# Designing a minibinder against a Thalassospira cupin

The target is a cupin from Thalassospira.

Target sequence: MPESLQREFNRAANNHDIGTQMVSKTDAMTVWHILLAPGQRIAAHCHDKPYFWTVMTDGKGRSRFGDGRVIDIEYRAGDTRFFDLNSDTAFIHDLENTGPSDLIFVTVEFPST

Starting binder sequence: MIEIEVDRVKRKKFTAEMILVIMEKGRIKDAKLRPRLKKGAKNPGLSLAEFVTKVIEIVVKAAKKAKNKEELMKLAEEELKKEGIKVKTKAR

In silico complex, binder last:
Amino acid sequence: MPESLQREFNRAANNHDIGTQMVSKTDAMTVWHILLAPGQRIAAHCHDKPYFWTVMTDGKGRSRFGDGRVIDIEYRAGDTRFFDLNSDTAFIHDLENTGPSDLIFVTVEFPST
Amino acid sequence: MIEIEVDRVKRKKFTAEMILVIMEKGRIKDAKLRPRLKKGAKNPGLSLAEFVTKVIEIVVKAAKKAKNKEELMKLAEEELKKEGIKVKTKAR
């Protein structure tokens, strides 16, 4: 891992920007969009609350995780996944668009219980 | 007085599952339900994201009101219908 990327991951426990743009926020949820052009990435960030994502586009991504895992992912439009997280199950990752077209998500975070 | 007993984690997961059901039944891929691209739009996927965001806001609002899973399904369907979104949602 490049030194600058390692520093980003070292700081990521305090980065709760889980999308590229916040588009809605209420006391019940925060909605983000992720929009990544080919080769773009969202910086390493921390998920420590219940959340789900749903992808608007077919595409390909690569996620690096705080624990050192690197996972290549294929997305089909409509894919959706929920994560039931808290401070004890928090994780850090980034996401890179490794495909040839825009990769777009809607990501929703709920407050902790 | 009746106290509302709500499993907040299960409700959040169920809300996500309802959105999945809407998408898996082809609502996002169905031309009848897909938001029209505005003339000159640079990113059709972003127009879809805006539509899905509206659905999320409606379903989450229903989830705040609902006392149980069955009521959540009913309220979400009613609110979606008011917005011209015809779906039949099911509890898992």

Every structure and binding change here is a computer prediction, and nothing has been measured.

## Helix 1 and the binder's loops

Round 1 makes two substitutions in the binder, Leu48→Lys and Glu57→Asp, and against the target they make for a worse predicted binder. Both sit in helix 1. Lysine keeps leucine's contact with target Met56, but brings a charge to a greasy partner. The shorter aspartate loses glutamate's hydrogen bond to target Ser24. The binder also shifts, breaking its Lys64 salt bridge to target Asp27. Either substitution could be responsible.

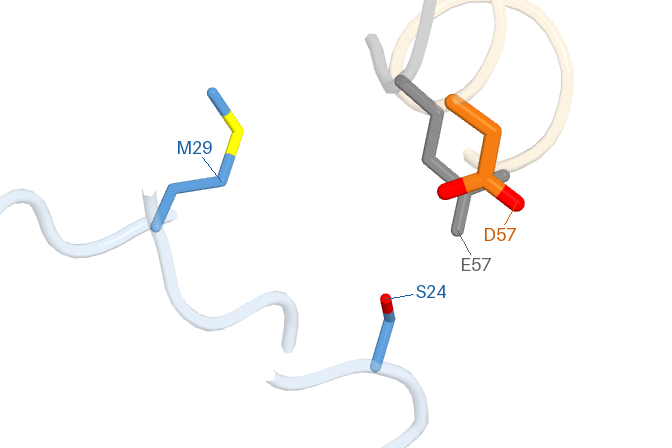
Glu57→Asp near target Ser24 and Met29, with the old side chain gray, the new one orange and the target's residues blue. Each close-up shows one of several predicted models, with close polar atoms joined by dashes; the text follows the consensus of the predictions, so the two can differ.

With Arg8→Gln and Val52→Ala in round 2, predicted binding comes out about equal to the starting design. Glutamine, in a loop, finds target Thr113, where arginine has no lasting partner. Alanine gives up most of valine's contact with target Met56 and Val106. Perhaps gain and loss cancel, or perhaps neither matters much.

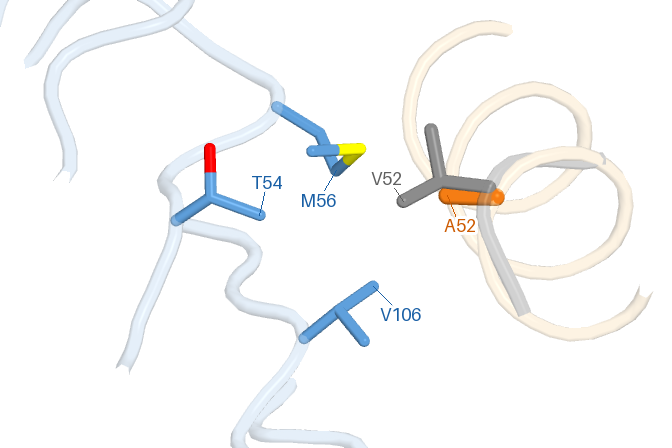
Val52→Ala beside target Thr54, Met56 and Val106.

Round 3 brings Asp7→Pro, Ile22→Leu and Gly45→Ala. The computed verdict: an equivalent binder. Positions 7 and 22 make no lasting target contact, before or after. Alanine, like glycine, only grazes target Met56 and Ile104, and now brushes Thr57 too. The binder shifts, but we keep the starting design.

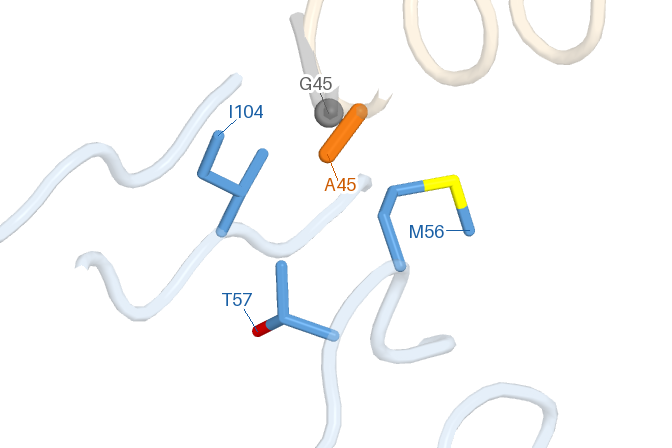
Gly45→Ala near target Met56, Thr57 and Ile104.

In round 4, Lys13→Glu, Leu46→Ile and Ala49→Ser make for a far worse predicted binder. The variant cannot be placed reliably, so we have only the old contacts. Binder Lys13 and Leu46 skim the target, while Ala49 nestles against its His33 and Met56. A hydroxyl may be unwelcome in that snug spot, though the other substitutions could contribute.

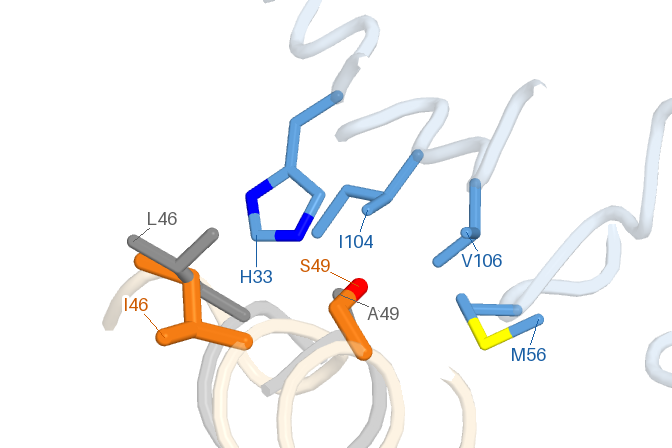
Ala49→Ser and Leu46→Ile with target His33, Met56, Ile104 and Val106.

With Gly45→Phe and Ile56→His in round 5, modelled binding comes out far weaker than for the starting design. Again, no dependable complex emerges. Phenylalanine may be too bulky where glycine lies near target Met56 and Ile104, and polar histidine may be a poor replacement for isoleucine against target Val108.

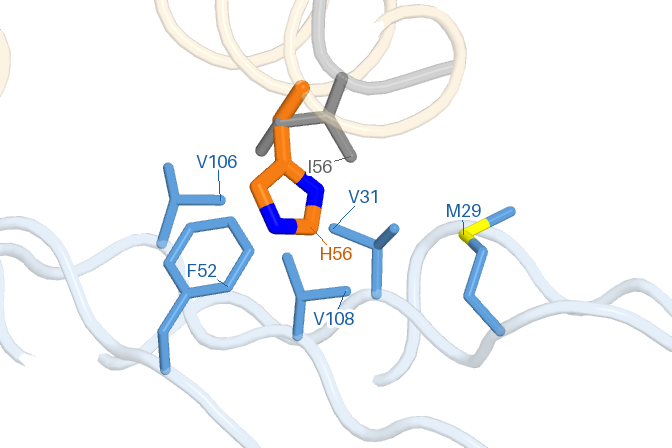
Ile56→His, laid onto the earlier design's pose, among target Met29, Val31, Phe52, Val106 and Val108.

Round 6 pairs Arg8→Lys with Lys69→Pro, in helix 2. The computed verdict: a greatly improved binder. Neither position holds a lasting target contact in either design, so direct contacts don't explain it. What we see is a repositioned binder. Its Ala16 and Ile19 leave target Phe82 and Phe52, and its Asn43 loses a hydrogen bond to target Asp102. Strand 4 moves in, setting binder Arg27 against target Pro50 and Phe110, and binder Ile28 against target Phe52. Proline restricts the backbone and might favor this arrangement, but we cannot separate the two substitutions. Both carry forward in the best design so far.

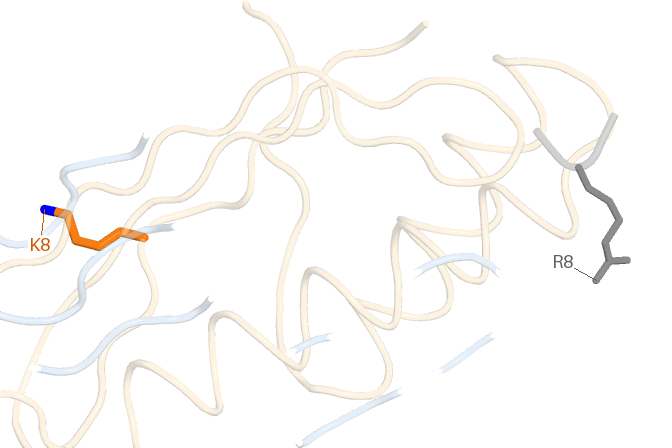
Arg8→Lys, with the old binder laid onto the new pose and no target residue close enough to draw.

## Strand 4 and helix 1

In round 7, Pro35→Ala and Val60→Leu make for a far worse predicted binder. Proline, in strand 4, rests on target Ala77 and Gly78, and alanine lets go of both. Leucine keeps valine's contact with target Met29 and adds Ala28. Yet the binder slides back toward its starting arrangement, and its Arg27 and Ile28 lose their new partners, which plausibly outweighs that addition.

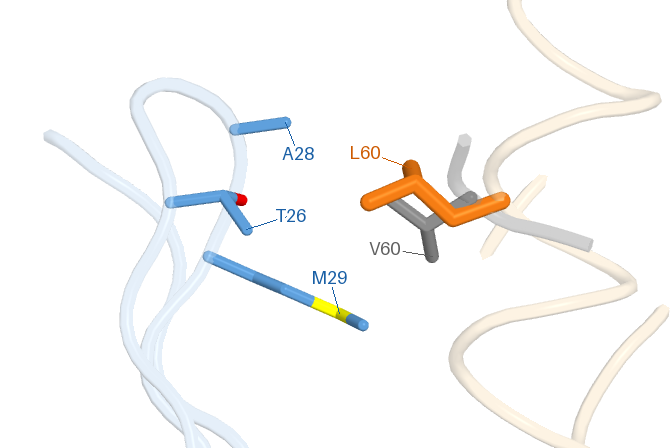
Val60→Leu beside target Thr26, Ala28 and Met29.

With Asp30→Gln and Leu48→Ala in round 8, predicted binding comes out far weaker than for the best design so far. Position 30 loses only a faint contact with target Phe82, but alanine hardly reaches target Met56, which leucine covers. Binder Ile28 and Ala31 also come off Phe82. The lost hydrophobic contact is a likely cost, despite a new backbone hydrogen bond to target Thr80.

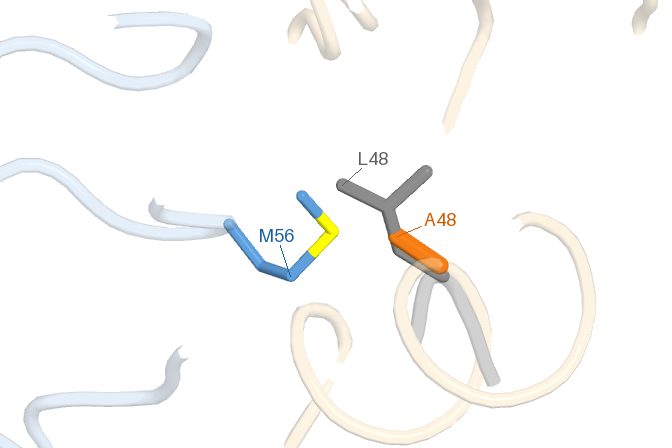
Leu48→Ala next to target Met56.

Round 9 combines Asp30→Gln, Ala49→Val and Ile56→Leu. The computed verdict: a severely impaired binder. Position 30 stays marginal. Valine keeps target His33 but trades Met56 for Val23, while leucine adds target Met29 and Phe52 to Val108. The binder shifts, however, pulling its Arg27 off target Pro50 and Phe110. The larger residue at 49 may be displacing the helix.

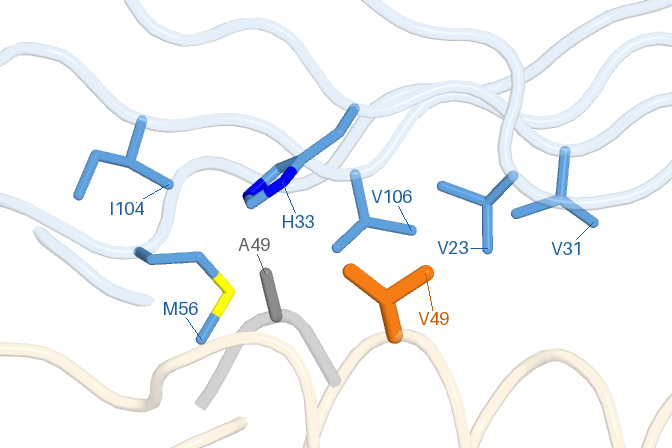
Ala49→Val among target Val23, Val31, His33, Met56, Ile104 and Val106.

In round 10, Gly45→Lys and Lys64→Tyr make for a far worse predicted binder. Lysine reaches target Thr57, where glycine merely grazes Ile104. Tyrosine keeps the contact with target Ala28 but, being uncharged, cannot keep the salt bridge to Asp27. Binder Ala49 also leaves target His33. Crowding at one end of the helix and a lost charge pair at the other could both matter.

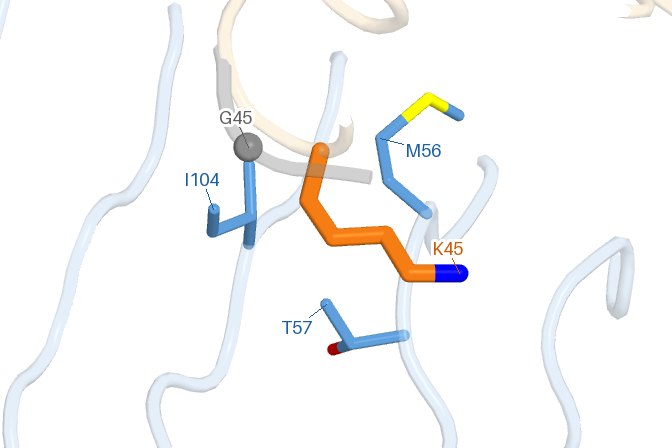
Gly45→Lys near target Met56, Thr57 and Ile104.

## Around the target's aromatic residues

With Arg27→Thr and Thr53→Met in round 11, modelled binding comes out far weaker than for the best design so far, and the variant finds no reliable placement. Arginine lies along target Pro50 and Phe110 and hydrogen-bonds to the Pro111 backbone, a reach threonine probably lacks. Binder Thr53 touches target Val31 and hydrogen-bonds to His33, and methionine has no hydroxyl to offer.

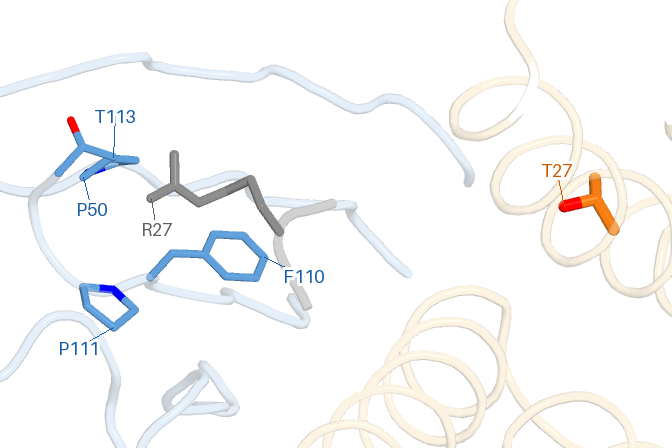
Arg27→Thr, laid onto the earlier design's pose, near target Pro50, Phe110, Pro111 and Thr113.

Round 12 brings Asp30→Phe and Glu57→Ala. The computed verdict: an equivalent binder. Phenylalanine, like aspartate, only skims target Phe82. Alanine drops the hydrogen bond to target Ser24 and most of the contact with Met29, which binder Ile56 picks up. So that bond looks dispensable, and its loss alone probably doesn't explain round 1.

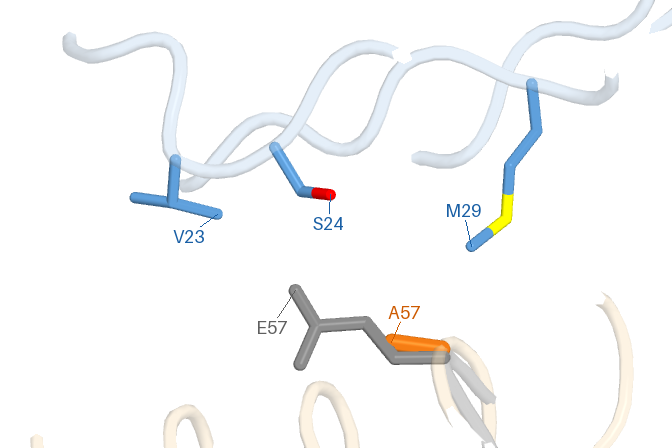
Glu57→Ala beside target Val23, Ser24 and Met29.

In round 13, Val52→Arg and Thr53→Glu make for a far worse predicted binder, with no trustworthy complex to inspect. Valine sits against target Met56 and Val106, and threonine against Val31 and His33. Burying long, charged side chains on this largely nonpolar patch is probably costly.

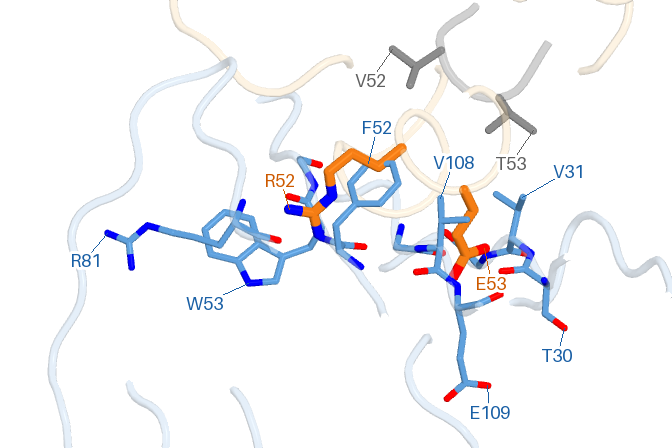
Val52→Arg and Thr53→Glu, laid onto the earlier design's pose, with target residues including Val31, Phe52, Thr54 and Val108.

With Ala31→Val and Gly45→Ala in round 14, predicted binding comes out far weaker than for the best design so far. Position 31 trades target Phe82 for Phe52 and gains a backbone hydrogen bond to Thr80. Alanine at 45 now presses on target Met56 and Ile104. Meanwhile, binder Arg27 loses target Pro50 and Phe110, and binder Ala49 loses His33. Round 3 tolerates Gly45→Ala, which casts suspicion on the valine, but that is with a differently seated binder.

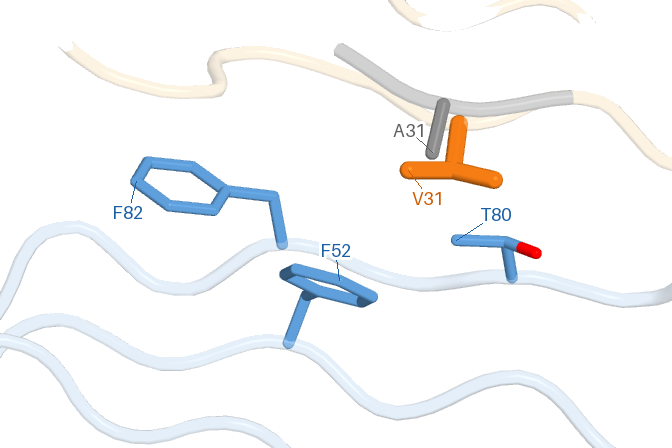
Ala31→Val among target Phe52, Thr80 and Phe82.

Round 15 pairs Arg27→His with Ile28→Asn. The computed verdict: a severely impaired binder. Isoleucine fits among target Phe52, Phe82 and Phe110, whereas asparagine holds none of them. The binder shifts, and histidine lands on target Met56 and Gly78, away from arginine's partners. A polar amide seems a poor match for that aromatic cluster.

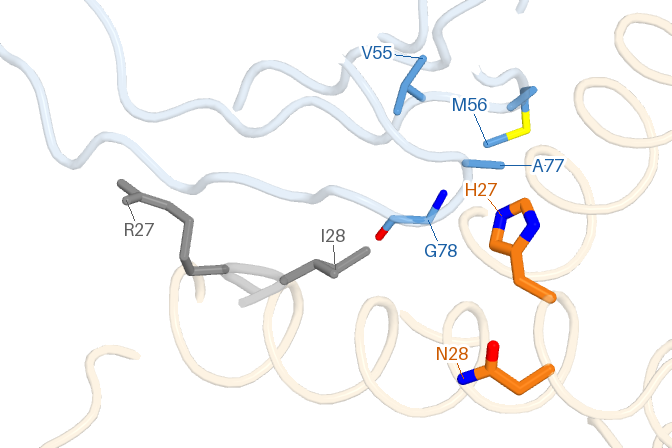
Arg27→His and Ile28→Asn, with the old binder laid onto the new pose, near target Val55, Met56, Ala77 and Gly78.

In round 16, Ile28→Tyr, Gly45→Ser and Leu48→His make for a far worse predicted binder. Serine, like glycine, touches the target only lightly, and histidine keeps leucine's contact with target Met56. Tyrosine, though, loses all of isoleucine's partners, and binder Arg27 and Ala31 slip off theirs as the binder moves. The aromatic cluster may simply lack room for another ring.

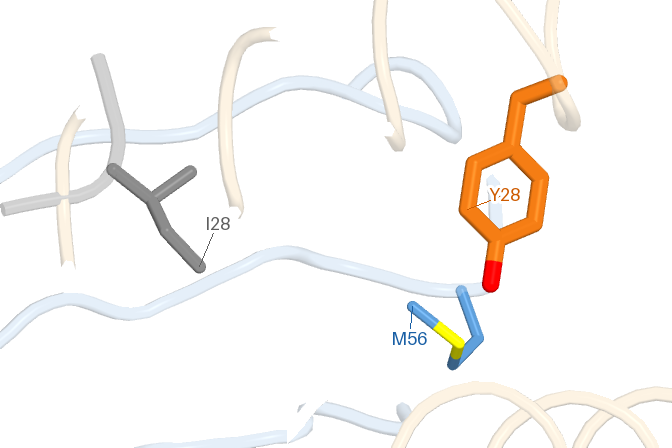
Ile28→Tyr, with the old binder laid onto the new pose, near target Met56.

## The rim of the interface

With Asp30→Asn, Leu46→Ser and Glu50→Leu in round 17, predicted binding comes out stronger than for the best design so far. Position 30 still grazes target Phe82, and position 50 still grazes His33. Serine keeps leucine's faint contact with target Ile104 and loses the one with His33. These contacts don't explain the gain, although removing two negative charges from the rim might help. All three substitutions carry forward.

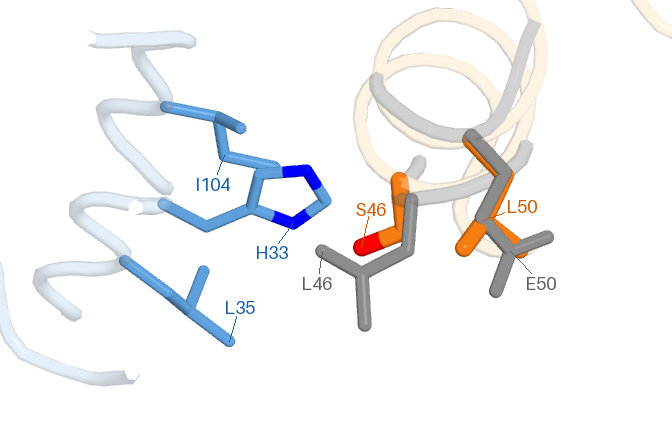
Leu46→Ser and Glu50→Leu near target His33, Leu35 and Ile104.

Round 18 combines Arg27→His, Asn30→Arg and Val60→Ala. The computed verdict: an equivalent binder, so we keep the round 17 design. Histidine holds target Phe110 but loses Pro50 and the hydrogen bond to Pro111. Position 30 remains marginal, and alanine still touches target Met29. Binder Ile28 and Ala31 gain contacts, while Thr53 and Glu57 lose some. Since histidine is tolerated here, Ile28→Asn becomes the likelier cause in round 15.

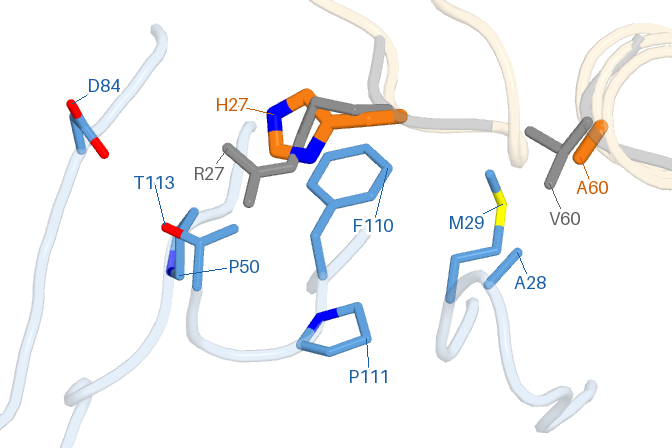
Arg27→His and Val60→Ala with target residues including Ala28, Met29, Pro50, Phe110 and Pro111.

## What this target wants from a binder

The best design overall comes from round 17 and carries Arg8→Lys, Asp30→Asn, Leu46→Ser, Glu50→Leu and Lys69→Pro. It is predicted to bind far better than the starting design, through a confidently modelled interface.

Final binder sequence: MIEIEVDKVKRKKFTAEMILVIMEKGRIKNAKLRPRLKKGAKNPGSSLALFVTKVIEIVVKAAKKAKNPEELMKLAEEELKKEGIKVKTKAR

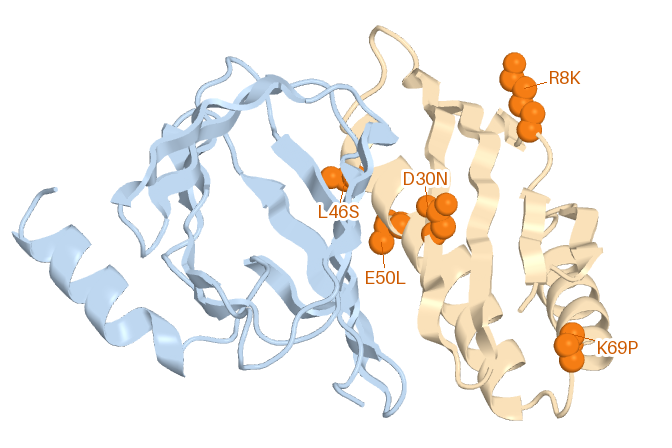
The whole final complex, with the target pale blue, the binder pale orange and the side chains that differ from the start as orange spheres.

The predictions favor a binder that lays both strand 4 and helix 1 across the target's largely hydrophobic sheet. On the strand, they favor isoleucine at 28, among target Phe52, Phe82 and Phe110, and a small alanine at 31, against Phe82. Position 27 suits arginine or histidine lying on target Phe110. Binder Leu33, Pro35 and Leu37 extend the contact over target Gly78, Ala77 and Thr57.

On the helix, they favor little bulk at 45 and 49, leucine at 48 against target Met56, and compact nonpolar residues at 52 and 60. Binder Thr53 supplies a hydrogen bond to target His33, and binder Lys64 a salt bridge to target Asp27. Positions 30 and 57 appear more forgiving.

Because the substitutions always come in groups, each preference is an inference. Still, the predictions argue against charges in the middle of the helix face, extra bulk at its snug positions, and a polar or oversized residue at 28. They also disfavor new local contacts that come at the price of unseating strand 4.